Client: The target is mRNA interferase: MTMIVKRGDIFYADLSPVVGSEQGGIRPVVIIQNDIGNKYSPTVIVAAITSQINKAKLPTHVEISSIDYGLNKDSVVLLEQIRTLDKKRLKEKIGRMKDEDMALVDEALLISVGLHHR

The starting minibinder is: GPYISYEELLARLEADIAKAPEPIRKRVASLRKKYGPRGRITVQPNRDAETGQEYYDVLIAVREGNKVDLSLELFYLKQ

This is the structural model for those sequences.
């Protein structure tokens, strides 16, 4: 009922239905929306996490270790697969992104939304 | 794999705005004026699961140093 959601939290979420090459089903996601939206909006903005280990080919991918986050396998955060979800689609919280991994997520997100510069 | 280059990703983001209905395009223009070069506005169509009503997610990304302040505006289209 009162679910606390913070930027950097990792949840399992129901991503169905999906279109095209989007990640579907019950999947881990990381919360990337700001905490004002996380507190007051019925929706959140997330990035998909996949365990397909041969996928780290884009500057929008961030590799994360399964041991750090209680995941079944080493995984990749896909900042090119940003989704908006109703909070009702969030299931269990499984962890929180470490600061160093979240810094990489922030950089990949700048790239994904076209705000990266040198 | 199925992933695209950064340049293709940017082009797809702009194409999504171009395909959106005029009220959405006008809202995007307004937000771009508000945030200037530190802001990026993207859109995607969505559907309310309970009512079936179509709306747009208007994603607002604002660069603050090396971070992105990312927020969402739900824009419902008139019937």
């Amino acid at each position: 009922m009162t679910m606390i959601v913070k930027r950097g939290d990792i949840f399992y979420a129901d991503l169905s239905p999906v279109v095209g090459s989007e990640q579907g089903g019950i999947r881990p996601v990381v919360i990337i929306q700001n905490d004002i939206g996380n507190k007051y909006s019925p929706t959140v903005i997330v990035a998909a996490i996949t365990s397909q280990i041969n996928k780290a080919k884009l500057p929008t991918h961030v590799e994360i270790s399964s041991i750090d986050y209680g995941l079944n396998k080493d995984s990749v955060v896909l900042l090119e697969q940003i989704r908006t979800l109703d909070k009702k689609r969030l299931k269990e919280k499984i962890g929180r992104m470490k600061d160093e991994d979240m810094a990489l997520v922030d950089e990949a997100l700048l790239i994904s939304v076209g705000l990266h510069h040198r | 794999g199925p992933y695209i280059s950064y340049e293709e990703l940017l082009a797809r983001l702009e194409a999504d705005i171009a395909k959106a209905p005029e009220p959405i395009r006008k809202r995007v223009a307004s937000l771009r004026k508000k945030y200037g070069p530190r802001g990026r506005i993207t859109v995607q169509p969505n559907r309310d699961a309970e009512t079936g009503q179509e709306y747009y997610d208007v994603l607002i990304a604002v660069r603050e140093g090396n971070k992105v302040d990312l927020s969402l505006e739900l824009f419902y289209l008139k019937q």

Consultant: The structures here are modeled, so every effect on binding is a prediction, not a measurement.

Client: What do the binder mutations I4Y and L72Y do together?

Consultant: Predicted affinity falls, so the start remains the incumbent. Loop residue I4 only grazes target L58, while L72, on strand 3, rests against target I45 and T84. The mutant has no reliable pose, and neither tyrosine can be blamed alone.

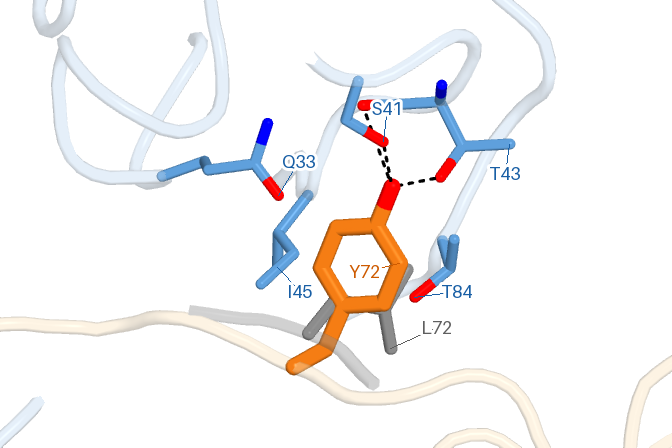
L72Y, old side chain gray and new orange, with target Q33, S41, T43, I45 and T84 in blue. These views use one predicted model apiece and draw its polar contacts as dashes; some don't hold up in repeat predictions, and the text doesn't count them.

Client: And V68F, also on strand 3?

Consultant: It is computed to be unfavorable. V68 sits against L109 and L110 on a target helix. Phenylalanine may be too bulky there, though the mutant's placement is uncertain.

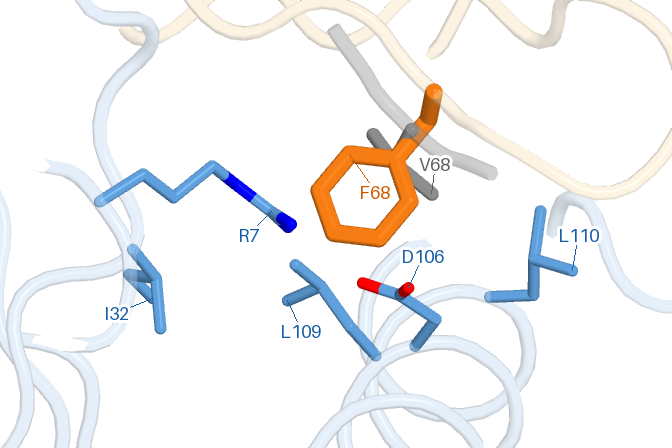
V68F overlaid on the incumbent's pose, near target L109 and L110.

Client: What about its neighbor, with D69S?

Consultant: Predicted affinity falls. D69 touches and hydrogen-bonds to target N34. The shorter serine may not reach that amide, but there is no dependable pose to check.

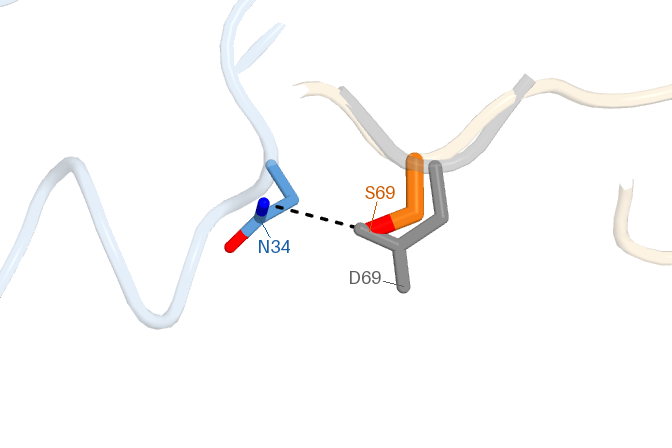
D69S beside target N34.

Client: How does T42M fare on strand 1?

Consultant: Predicted affinity rises sharply, making this the incumbent. Threonine has no steady contact, whereas methionine reaches target V113, suggesting that a longer nonpolar chain fills unused space. Binder K67 also meets target D106, and V68's backbone bonds to target R7, although Y6 and R40 lose their packing against target I111 and V113, respectively.

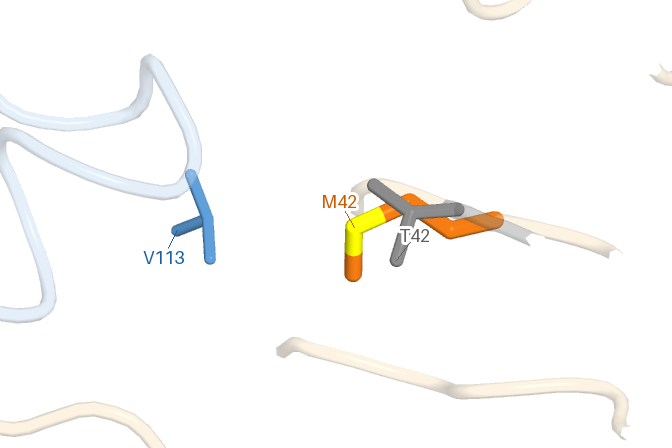
T42M beside target V113.

Client: Suppose we add L13Y and L72V?

Consultant: The pair is computed to be favorable and carries forward. On helix 1, Y13 reaches target V113, where leucine has no steady contact. The smaller V72 keeps target I45 but loses T84, and binder D57 loses its hydrogen bond to T84. The ring's reach may outweigh those losses, but neither mutation is isolated.

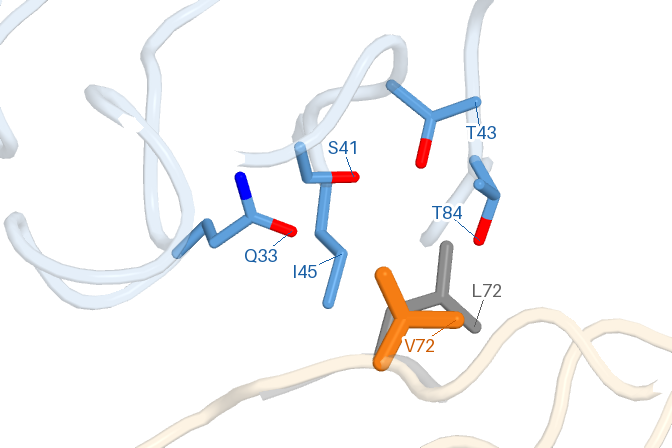
L72V near target T43, I45 and T84.

Client: Then Y6L with V72L?

Consultant: Predicted affinity rises, and both join the incumbent. On helix 1, Y6 merely brushes target I111 and H116, while L6 settles against I111 and S112. The restored L72 spans target T43, I45 and T84, and binder Q44 and D57 gain hydrogen bonds to T84. Either leucine could be improving the fit.

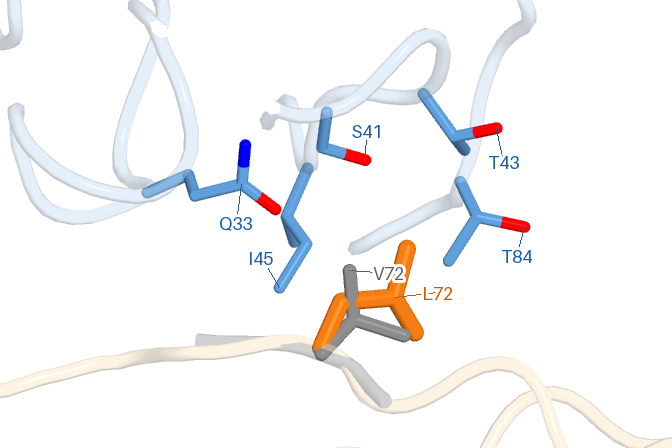
V72L near target T43, I45 and T84.

Client: What happens with N46H and L70N?

Consultant: Predicted affinity falls steeply. N46, on strand 1, only skims target T84. L70, on strand 3, lies against target I32 and I45 and pairs backbones with N34. Putting a polar amide against those isoleucines is plausibly costly, but the mutations come together and yield no reliable pose.

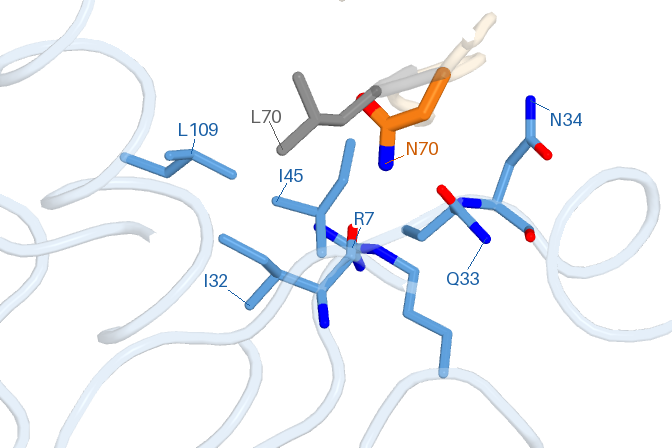
L70N overlaid on the incumbent's pose, near target I32, N34 and I45.

Client: And Y55R, on strand 2?

Consultant: It is computed to be favorable and is kept. Tyrosine has no steady partner, whereas arginine hydrogen-bonds to target T43, probably helped by its long, flexible reach. Binder I4 also meets target E80, M42 meets target I82, and Q44 bonds to I82's backbone.

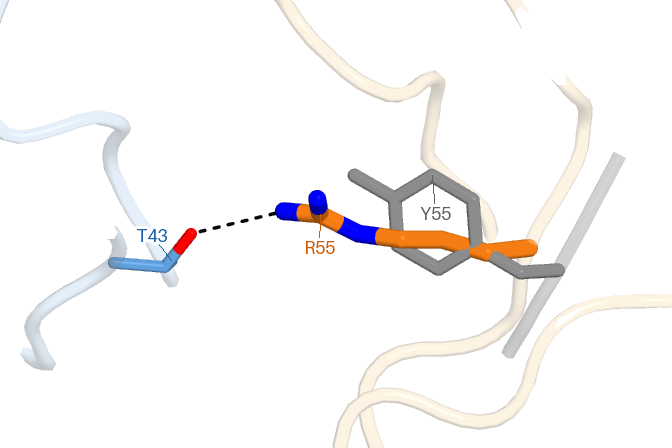
Y55R beside target T43.

Client: How about R40K and P45G, both on strand 1?

Consultant: Predicted affinity is about level, so the incumbent stays. Lysine keeps arginine's packing against target V113 and L115 but loses the hydrogen bond to V113's backbone, hinting that the aliphatic stem matters more than the tip. Binder position 45 has no steady contact either way.

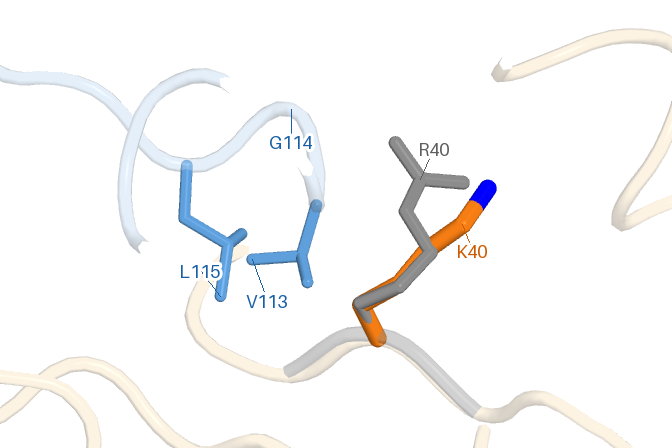
R40K near target V113, G114 and L115.

Client: What do R38L and L74Y give?

Consultant: They are computed to be unfavorable. Loop residue 38 trades a glancing contact with target L115 for packing against R118. On strand 3, Y74 retains leucine's contacts with target P42 and T43 and adds hydrogen bonds to S41 and T43. Binder Y3 loses target H61, but the contacts don't readily explain the decline.

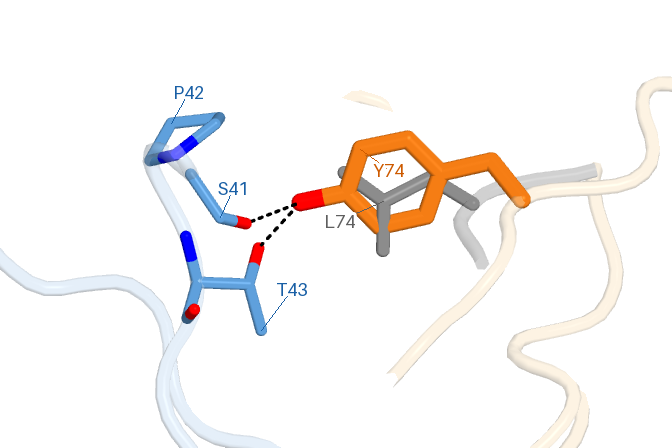
L74Y near target S41, P42 and T43.

Client: What about L70I?

Consultant: The computed effect is neutral, and L70 stays. Isoleucine preserves the contacts with target I32 and I45 and the backbone bond to N34, so either aliphatic shape seems to fit.

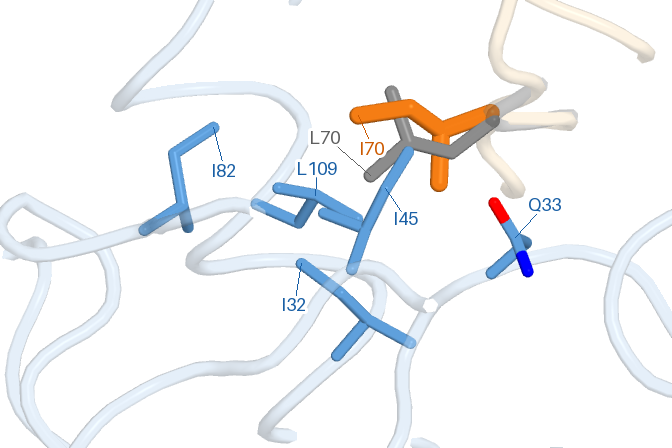
L70I near target I32 and I45.

Client: And L9Y with Q44A?

Consultant: Predicted affinity falls. On helix 1, Y9 keeps leucine's contacts with target E80 and S112 and adds a bond to E80's backbone. On strand 1, alanine gives up glutamine's packing against target R83 and its hydrogen bonds to the I82 and T84 backbones. That loss may matter, though binder Y3 and I4 also lose target H61 and E80, respectively.

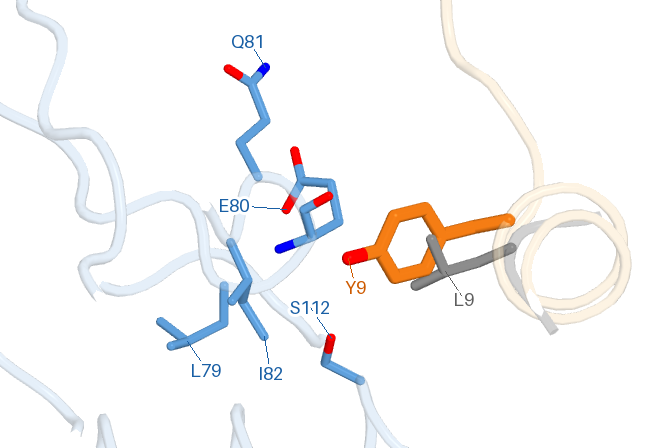
L9Y near target E80 and S112.

Client: Does N66E change anything?

Consultant: Predicted affinity hardly moves, and the incumbent stands. Both residues only graze target D106 and L110 from a loop, which may be why the added charge matters little.

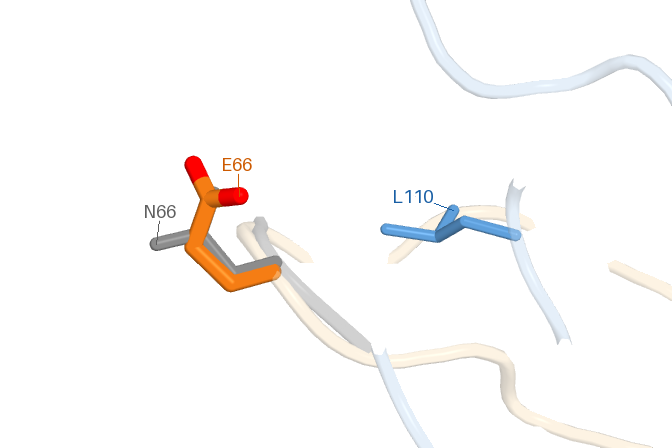
N66E beside target L110.

Client: How does L9P do?

Consultant: It is computed to be unfavorable. Proline loses leucine's contact with target E80 and scarcely reaches S112. Lacking a backbone NH, it may also disturb helix 1.

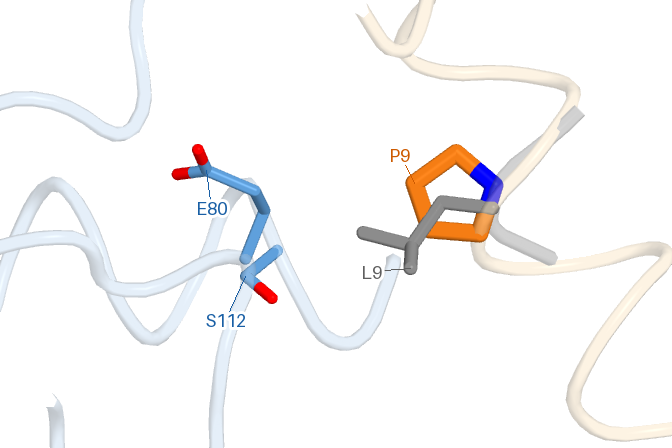
L9P near target E80 and S112.

Client: What if L9Y comes with V68I?

Consultant: Predicted affinity falls. Y9 keeps target E80 but loses S112. I68 adds target D106 to valine's L109 and L110 contacts, while binder K67 loses D106. Both mutants containing L9Y rank below the incumbent, which casts suspicion on tyrosine without isolating it.

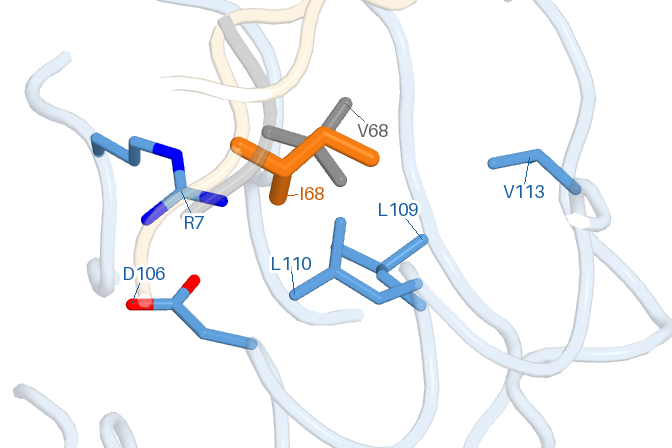
V68I near target D106, L109 and L110.

Client: And Y13L with V68R?

Consultant: The pair is computed to be strongly unfavorable. In the incumbent, Y13 hydrogen-bonds to the backbone of target S112, which leucine's side chain cannot do. Arginine would bring bulk and charge to where V68 meets target L109 and L110. Either could hurt, and the mutant cannot be placed reliably.

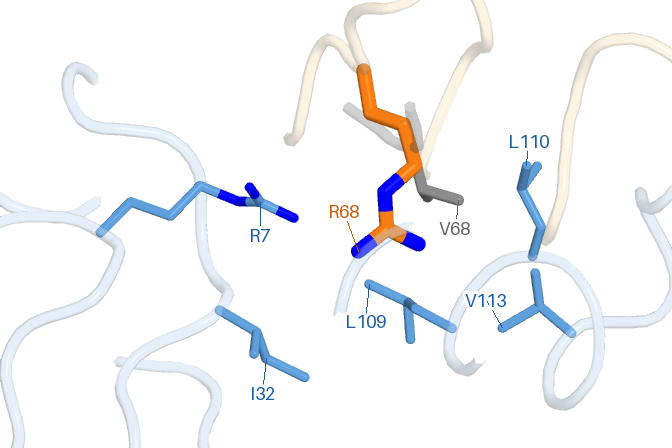
V68R overlaid on the incumbent's pose, near target R7, L109 and L110.

Client: What does Y3E do?

Consultant: Predicted affinity is essentially unchanged, so Y3 stays. This loop tyrosine lies against target K57, L58 and H61, while glutamate only brushes A56 and L58. Binder I4 also loses target E80. These contacts therefore look dispensable, and their loss probably doesn't explain the earlier declines.

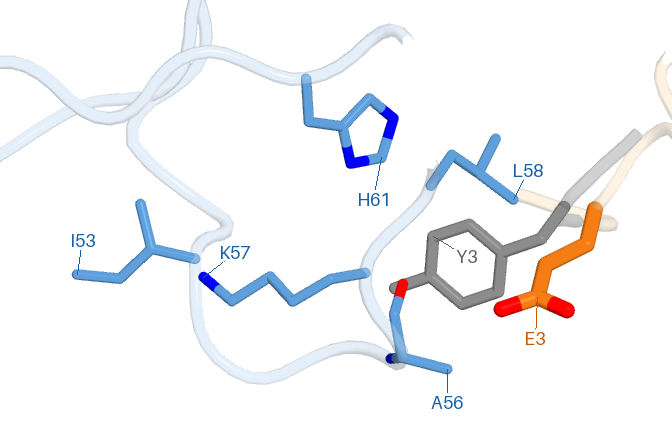
Y3E near target A56, K57, L58 and H61.

Client: Which design ranks highest overall?

Consultant: The one carrying Y6L, L13Y, T42M and Y55R, with predicted affinity far above the start: GPYISLEELLARYEADIAKAPEPIRKRVASLRKKYGPRGRIMVQPNRDAETGQERYDVLIAVREGNKVDLSLELFYLKQ

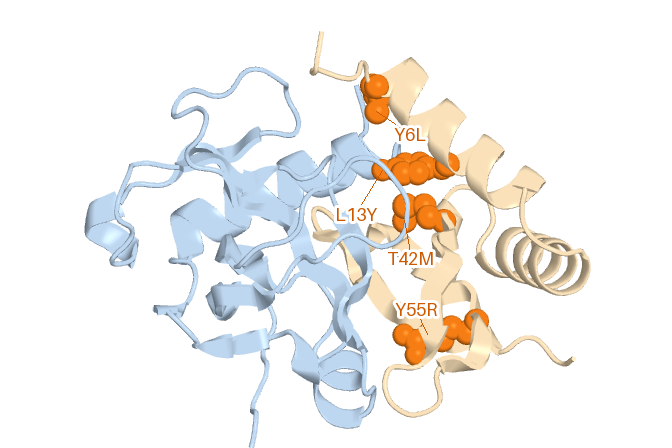
The final complex, target pale blue and binder pale orange, with side chains that differ from the start as orange spheres.

Client: So what does this target want from a binder?

Consultant: The predictions favor well-fitted nonpolar side chains over two patches. Along target L109 to V113, the binder offers L6, L9, a compact V68 and a long M42, the best-supported single gain. Against target I32, T43 and I45, it offers leucine or isoleucine at 70 and leucine at 72, although valine there also appears in a favorable mutant.

Around these, the predictions favor hydrogen-bonding side chains: R55 for target T43 and D69 for target N34, each supported by a single mutation. Binder Y13 and Q44 reach the target's backbone, but their evidence comes from paired mutations. Binder positions 3 and 66 appear tolerant.

The predictions argue against phenylalanine at 68, serine at 69 and proline at 9, and less directly against arginine at 68, asparagine at 70, and tyrosine at 9, 72 or 74. Extra hydrogen bonds alone do not guarantee higher predicted affinity.